Our target was a bacterial glutamate 5-kinase, with this sequence: MNTQKAKRIVVKVGSSLVTNNGEGLDRAAIGMWAEQMAALLASGHEVLMVSSGAIAEGMQRLGWSKRPTEIHQLQAAAAVGQMGLVQVYESCFARFNLRSAQVLLTNADLAHAERNANAKATLDTLLKLGVVPIINENDTVVTDEIKFGDNDSLAALVTNLIHADLLVILTDQGGLFTADPRQDASATLLSDATAGDPALEKMAGGAASELSKGGMLTKVLAAKVAAQTGAATVIASGREPQVLTRLMSGEKIGTCLTAA

The binder was a nanobody, which started out like this: EVQLLESGGGEVQPGGSLRLSCAASGFTFSDNFMSWYRQAPGKQREWVSTITPSGGTVYAESVKGRFTISRDNAKNTLYLQMSSLRAEDTAVYYCAKIIFNGRGAADDGFAYWGQGTLVTVKP

This is the structural model for those sequences.
Amino acid sequence: MNTQKAKRIVVKVGSSLVTNNGEGLDRAAIGMWAEQMAALLASGHEVLMVSSGAIAEGMQRLGWSKRPTEIHQLQAAAAVGQMGLVQVYESCFARFNLRSAQVLLTNADLAHAERNANAKATLDTLLKLGVVPIINENDTVVTDEIKFGDNDSLAALVTNLIHADLLVILTDQGGLFTADPRQDASATLLSDATAGDPALEKMAGGAASELSKGGMLTKVLAAKVAAQTGAATVIASGREPQVLTRLMSGEKIGTCLTAA
Amino acid sequence: EVQLLESGGGEVQPGGSLRLSCAASGFTFSDNFMSWYRQAPGKQREWVSTITPSGGTVYAESVKGRFTISRDNAKNTLYLQMSSLRAEDTAVYYCAKIIFNGRGAADDGFAYWGQGTLVTVKP
Repeated sequence: MNTQKAKRIVVKVGSSLVTNNGEGLDRAAIGMWAEQMAALLASGHEVLMVSSGAIAEGMQRLGWSKRPTEIHQLQAAAAVGQMGLVQVYESCFARFNLRSAQVLLTNADLAHAERNANAKATLDTLLKLGVVPIINENDTVVTDEIKFGDNDSLAALVTNLIHADLLVILTDQGGLFTADPRQDASATLLSDATAGDPALEKMAGGAASELSKGGMLTKVLAAKVAAQTGAATVIASGREPQVLTRLMSGEKIGTCLTAA
Repeated sequence: EVQLLESGGGEVQPGGSLRLSCAASGFTFSDNFMSWYRQAPGKQREWVSTITPSGGTVYAESVKGRFTISRDNAKNTLYLQMSSLRAEDTAVYYCAKIIFNGRGAADDGFAYWGQGTLVTVKP
């Protein structure tokens, strides 16, 4: 897939990046991603964001230092934090006179034919208006996503929904490695592969301690889902300077998983 | 009052190089997206390149690998280094301050323009 020719791009950012590993919303990092997304809009792309971080922001606003174990406390924290999360995104995009829109979805909504059609029509309309959709899980009505704390699956389903050409998953890793580089000196970054190749899941599944919190396996599986409608997926570090503009210039950063 | 003054245009042989400059005033240059556009005779104005406040760059497909946009925020100056020039690069080149007015892309109603500088690449 030539990423330079992508028309519609979904950018997904996980909670560890958005919250700077739990220290509160990283407004500077969000501002830099928003600036890069604005540059993509200036070059003729349509872009939207899938973001996490509502629970962590809610905990901070409520003064909670420890993550509660009760599901409804987590759901309440997500509700409180979602207000702060969208406020930061809105003010970052407003610096460029861009409008943004909050959109809350669940995987179940996107699996339901009528809700899927409504969500698609709404997102298509927002994109045509030049509004940047900021999508997050609707945590008040679901519990499974709260336990995992990451929106990789949702981002892939949104990619399918709007027939995006490219899904960019920004993470704290450089991409998918052939083996764990901390344990195998011969491990190398996998630059290109085909989404859905069973070998990718085996490469990603070796980090059992990361499976439930947006580890590499969930990203490989998201790429497989995104490929169902022909999208390529790039997994790259969100800490890489200018990662979005450099990817769109054709620079090879991270791992590119193409649809077969 | 926003002012954008382009310079550096001229005639060049195919394969040659030119560096365009744009002196900017009347706004906080370092906070703004800046772009180059061009208009060939008889054609619509087309986007060439954009640079963000933090130095991120994006390019039209027709100029990738040949043109480099840059900025000097201390001098309030935008640059376009053009190399490997071709006859189809002949155009008036315009410096633009981008305004995203809620639509995500600049056009005549959403940018401030300079007067332009002519680049002619001999056949």

The site was mostly helical. Numbering sequentially along each chain, the binder's Phe33 and Phe100 shared a hydrophobic patch formed by target Ala38, Ala39, Ala42, Phe96 and Leu98. Beside it, Thr52 and Ser54 of CDR2 hydrogen-bonded to target Glu35.

Every structure and binding outcome here was computed, with no experiment behind it. Each candidate carried one mutation and was compared with the best design so far, which I'll call the template.

We began in CDR2 with glycine 56 to leucine, which, per the model, probably boosted affinity. Glycine had only grazed target Gln242 and Thr245, whereas leucine packed against Glu35 and Gln242, plausibly filling an empty space. The pose shifted too: binder Phe33 traded target Glu35 for Ala42, and binder Thr50 gained a hydrogen bond to target Ser43. This candidate became the template.

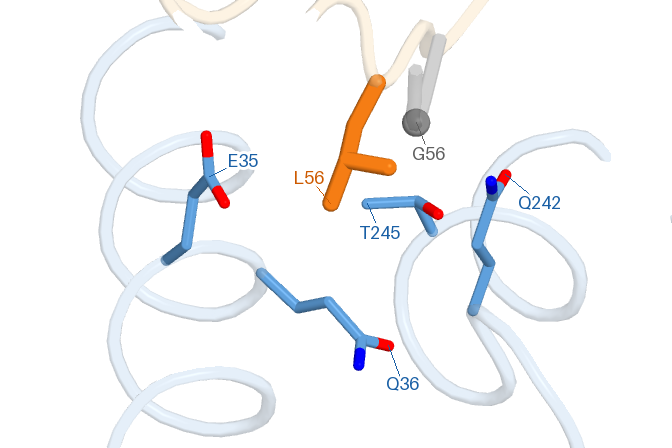
Glycine 56 to leucine, with the old residue in gray, the new in orange, and target Glu35, Gln36, Gln242 and Thr245 in blue. Each close-up shows one of several predicted models, with close polar atoms joined by dashes; only those that persist from model to model count as bonds in the text.

Computationally, the binder carrying phenylalanine 100 to alanine, in CDR3, bound far less favorably than the template. The ring had rested on target Ala38, Leu41, Ala42 and Leu98, and without it the binder could not be placed reliably. A methyl group was presumably too small to cover that greasy surface, and phenylalanine stayed.

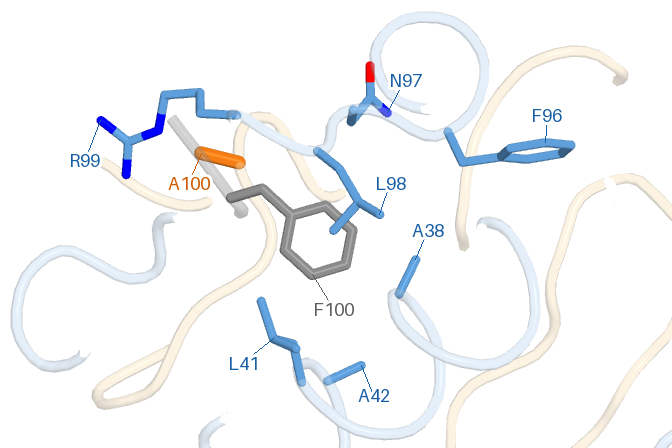
Phenylalanine 100 to alanine, near target Ala38, Leu41, Ala42 and Leu98.

For tyrosine 59 to arginine, in CDR2, the calculation gave tighter binding. Both residues made a backbone hydrogen bond to target Ser249, so the direct contact did not explain the gain. Elsewhere, binder Asn101 gained a hydrogen bond to target Arg99, and framework Lys64 exchanged its packing on target Ser249 for a bond to the Gly250 backbone. The benefit may have been indirect. Arg59 joined the template.

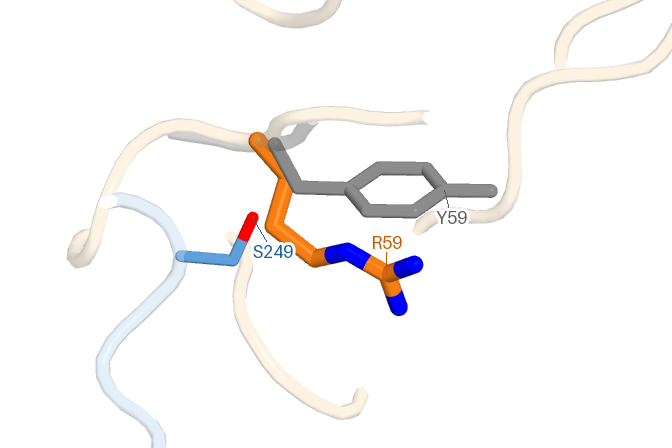
Tyrosine 59 to arginine, beside target Ser249.

The predicted outcome for leucine 56 to lysine, in CDR2, was a loss against the template. Lysine still leaned on target Gln242 but gave up Glu35. You might expect a salt bridge with that glutamate, yet none appeared. This spot seemed to value nonpolar packing over a complementary charge, and the template kept leucine.

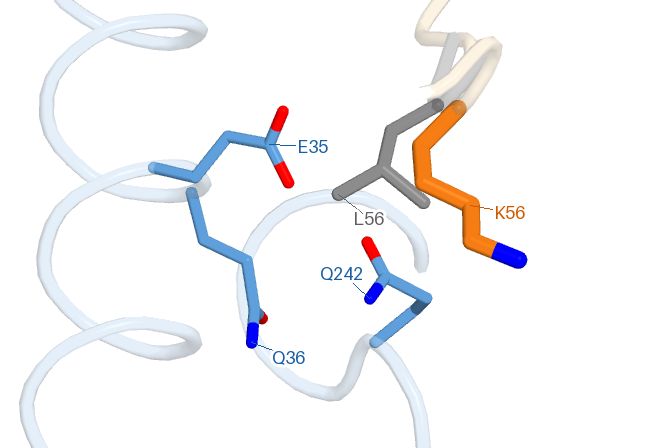
Leucine 56 to lysine, with target Glu35, Gln36 and Gln242.

With phenylalanine 100 to tyrosine, in CDR3, modelled binding strength seemed far lower than the template's. Phenylalanine had contacted target Ala38, Leu41, Ala42, Phe96 and Leu98, while tyrosine, in a shifted pose, lay against Arg99 instead. Burying a hydroxyl without a partner is costly, which may have driven the ring off the patch. The mutation was dropped.

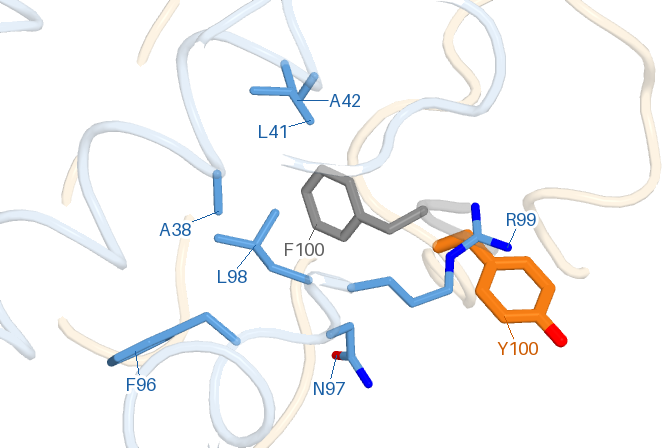
Phenylalanine 100 to tyrosine, with target Ala38, Leu41, Phe96, Leu98 and Arg99.

According to the model, leucine 56 to isoleucine, in CDR2, probably raised affinity. Isoleucine kept the contacts with target Glu35 and Gln242 and added Thr245, perhaps because it branches closer to the backbone. The pose moved as well, bringing binder Thr50, Pro53 and Val58 onto target Ala42, Phe96 and Ala39, respectively, while the bond from Thr50 to target Ser43 was among the contacts lost. Ile56 was carried forward.

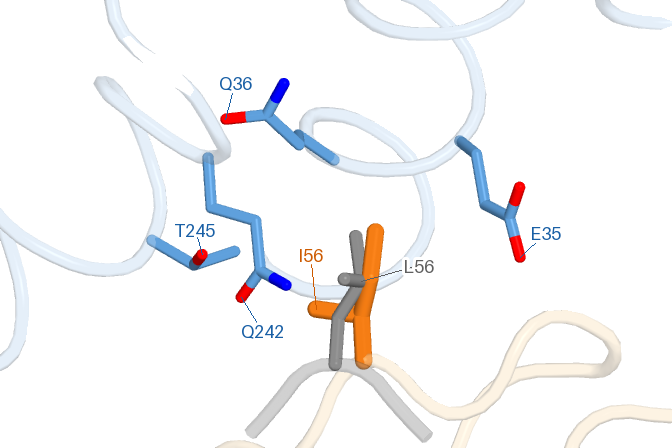
Leucine 56 to isoleucine, among target Glu35, Gln36, Gln242 and Thr245.

In the calculation, the candidate with phenylalanine 33 to histidine, in CDR1, bound less favorably than the template. Histidine retained the packing on target Ala38, Ala39 and Phe96, and also reached Glu35, hydrogen-bonding to its backbone. Other contacts formed, but binder Ile56 lost target Glu35 and binder Phe100 lost target Phe96. A more polar ring apparently suited this patch less well, so Phe33 remained.

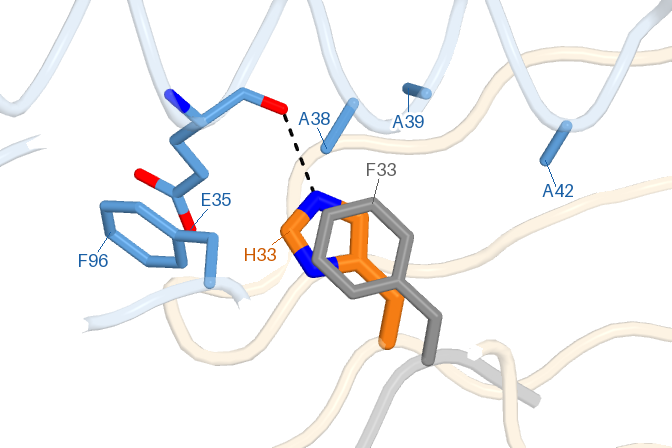
Phenylalanine 33 to histidine, with target Glu35, Ala38, Ala39 and Phe96.

For glycine 102 to histidine, in CDR3, computed binding was essentially unaltered. Glycine had just brushed target Arg99, and histidine found no lasting partner, suggesting there was little at stake here. The template stood.

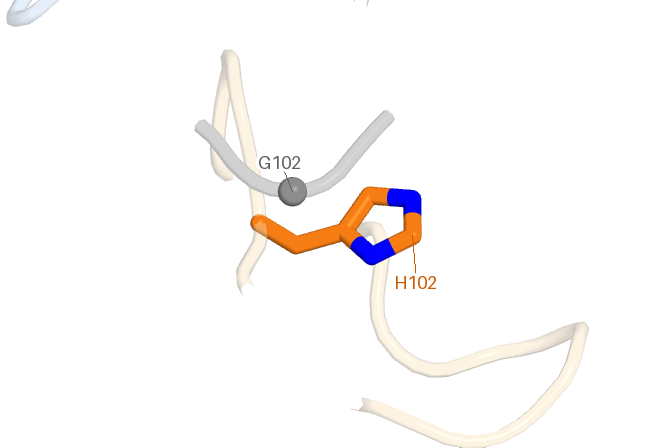
Glycine 102 to histidine, with no target residue near enough to draw.

For phenylalanine 100 to glycine, in CDR3, the predicted result was a large loss. The ring's broad contact with the hydrophobic patch dwindled to a faint touch on target Phe96 and Asn97. As with alanine, the likely cause was the missing nonpolar bulk, and the candidate was set aside.

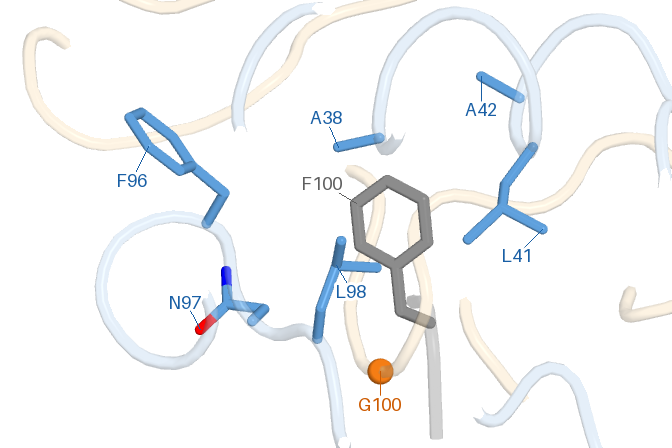
Phenylalanine 100 to glycine, near target Ala38, Leu41, Phe96 and Asn97.

With proline 53 to glycine, in CDR2, predicted binding looked weaker than the template's. Proline had sat against target Phe96, whereas glycine only skimmed Glu35. Losing that packing probably mattered, and swapping the most constrained residue for the most flexible may also have loosened the loop. Proline was retained.

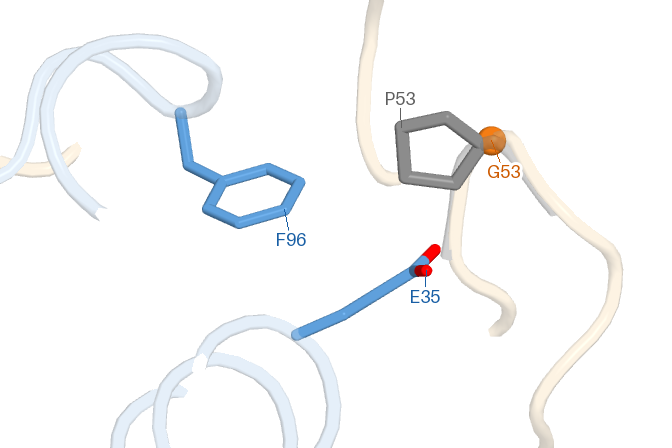
Proline 53 to glycine, with target Glu35 and Phe96.

Per the model, glycine 104 to proline, in CDR3, probably left affinity unchanged. Neither residue held a steady contact with the target. The loop seemed to tolerate stiffening here without profiting from it, and the mutation was not kept.

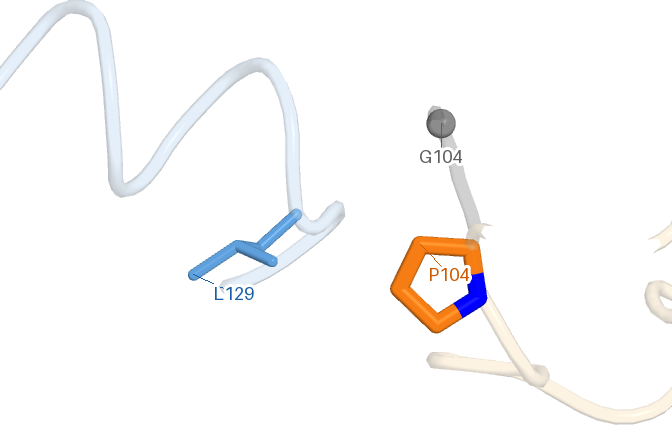
Glycine 104 to proline, with the old binder laid onto the new pose near target Leu129.

Computationally, the binder with phenylalanine 33 to arginine, in CDR1, bound much less favorably than the template. Phenylalanine had covered target Ala38, Ala39 and Phe96. The arginine candidate had no dependable pose from which to read contacts, but a charged group would be expected to fit that nonpolar surface poorly. It went no further.

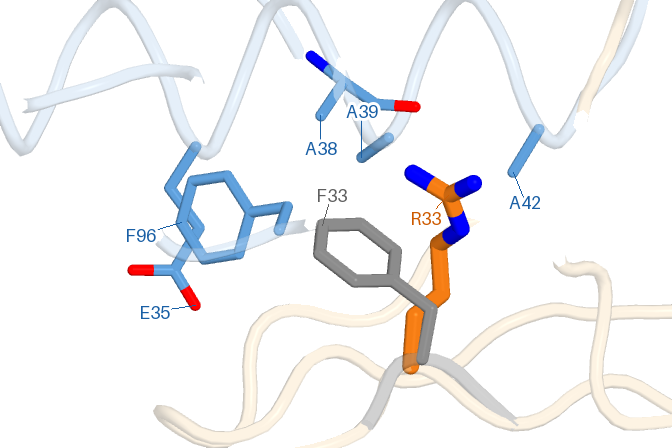
Phenylalanine 33 to arginine, laid onto the earlier design's pose beside target Ala38, Ala39 and Phe96.

For threonine 50 to tryptophan, in CDR2, the calculation returned far weaker binding. Threonine had fitted against target Ala42, and with tryptophan no convincing complex emerged. My inference is that the large indole had no room between the two proteins. Thr50 stayed.

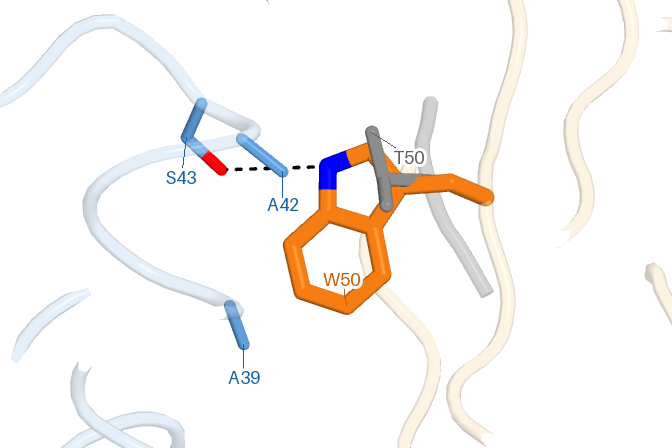
Threonine 50 to tryptophan, with target Ala39, Ala42 and Ser43.

The modelled outcome for arginine 103 to aspartate, in CDR3, was a heavy loss. Arginine had made only glancing contact with target Leu41, yet with aspartate the binder's placement became uncertain. The contacts did not account for this, though reversing the charge might have disturbed the loop or its electrostatics. The template kept arginine.

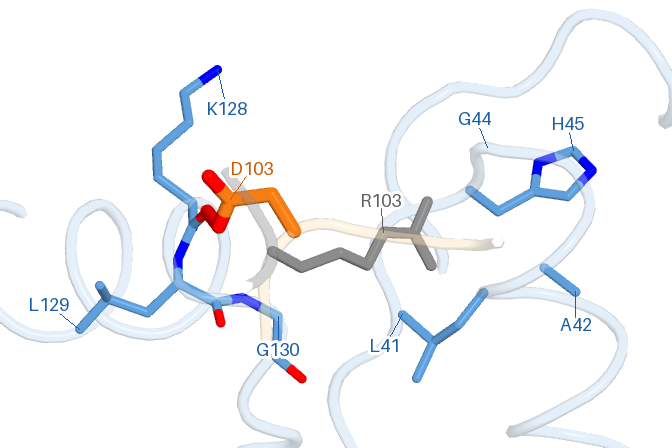
Arginine 103 to aspartate, near target Leu41, His45, Lys128 and Leu129.

With phenylalanine 33 to tyrosine, in CDR1, computed binding strength appeared far below the template's. Tyrosine kept target Ala38, Ala39 and Phe96, added Ala42 and hydrogen-bonded to the Glu35 backbone. But the pose shifted, and binder Thr50, Pro53 and Val58 lost their respective packing on target Ala42, Phe96 and Ala39. Accommodating the hydroxyl may have cost more than the new contacts returned, and the mutation was discarded.

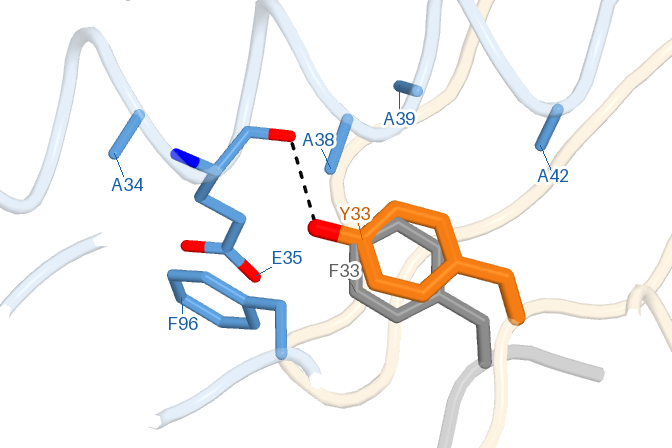
Phenylalanine 33 to tyrosine, among target Glu35, Ala38, Ala39, Ala42 and Phe96.

By the model's estimate, phenylalanine 100 to tryptophan, in CDR3, probably did not alter affinity. Like phenylalanine, tryptophan covered target Ala38, Leu41, Ala42 and Leu98. It also touched Asn97, hydrogen-bonded to the Phe96 backbone and, through its own backbone, bonded to Arg99. Unlike tyrosine, it stayed on the patch, perhaps because its polar group found a partner there. With no clear gain, Phe100 remained.

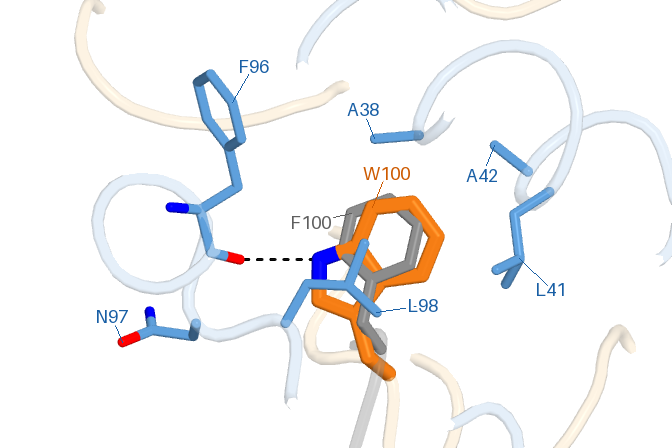
Phenylalanine 100 to tryptophan, with target Ala38, Leu41, Ala42, Phe96, Asn97 and Leu98.

For isoleucine 56 to histidine, in CDR2, computed binding was much weaker. Histidine packed on target Gln242 and hydrogen-bonded to it, but lost isoleucine's contacts with Glu35 and Thr245. Binder Thr50 and Val58 also lost packing. As with lysine, a polar side chain seemed a poor substitute for a branched hydrocarbon, and isoleucine stayed.

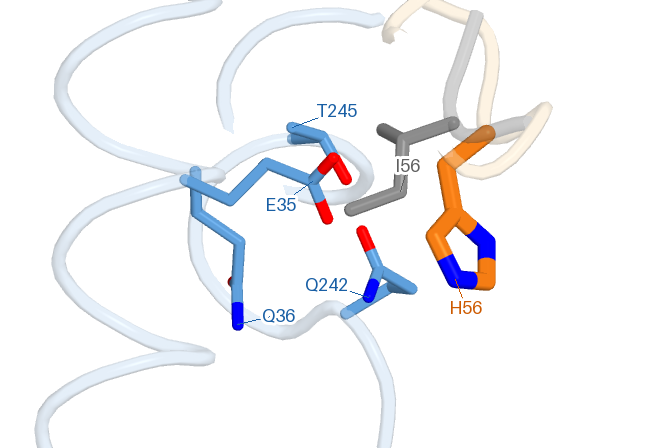
Isoleucine 56 to histidine, beside target Glu35, Gln36, Gln242 and Thr245.

The best design overall combined glycine 56 to isoleucine with tyrosine 59 to arginine. It was predicted to bind far better than the starting nanobody, with a confidently modelled interface.

Here is its sequence: EVQLLESGGGEVQPGGSLRLSCAASGFTFSDNFMSWYRQAPGKQREWVSTITPSGITVRAESVKGRFTISRDNAKNTLYLQMSSLRAEDTAVYYCAKIIFNGRGAADDGFAYWGQGTLVTVKP

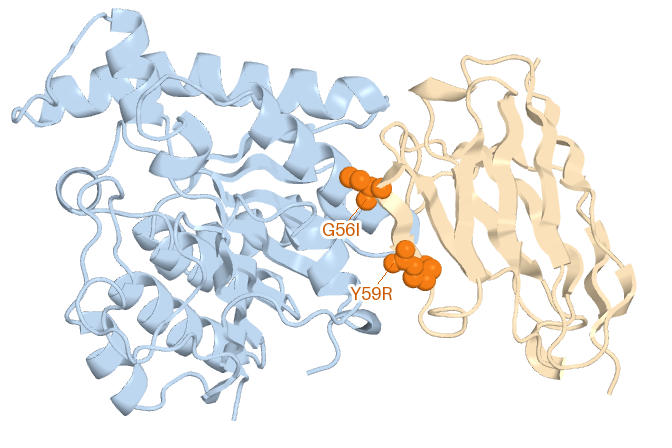
The final complex, with the target in pale blue, the binder in pale orange and the side chains that differ from the start as orange spheres.

So what did this target want from a binder? The predictions favored aromatic cover for its hydrophobic patch. At binder position 100, that meant phenylalanine or tryptophan over target Ala38, Leu41, Ala42 and Leu98. At position 33, it meant phenylalanine over target Ala38, Ala39 and Phe96. In CDR2, they favored a branched aliphatic residue at 56, with isoleucine the best of those tried, along with a compact threonine at 50 and proline at 53. Arginine was preferred at 59 and 103, for reasons the contacts left unclear. Binder Thr52 and Ser54 hydrogen-bonded to target Glu35 in both the starting and final designs, though neither was varied, and the mutations at 102 and 104 made little difference.

The predictions argued against small residues or tyrosine at 100, polar or charged replacements at 33 and 56, tryptophan at 50, glycine at 53 and aspartate at 103. At 33 and 56, a new hydrogen bond did not improve predicted binding when the surrounding packing gave way, so on this surface they favored preserving the nonpolar fit first.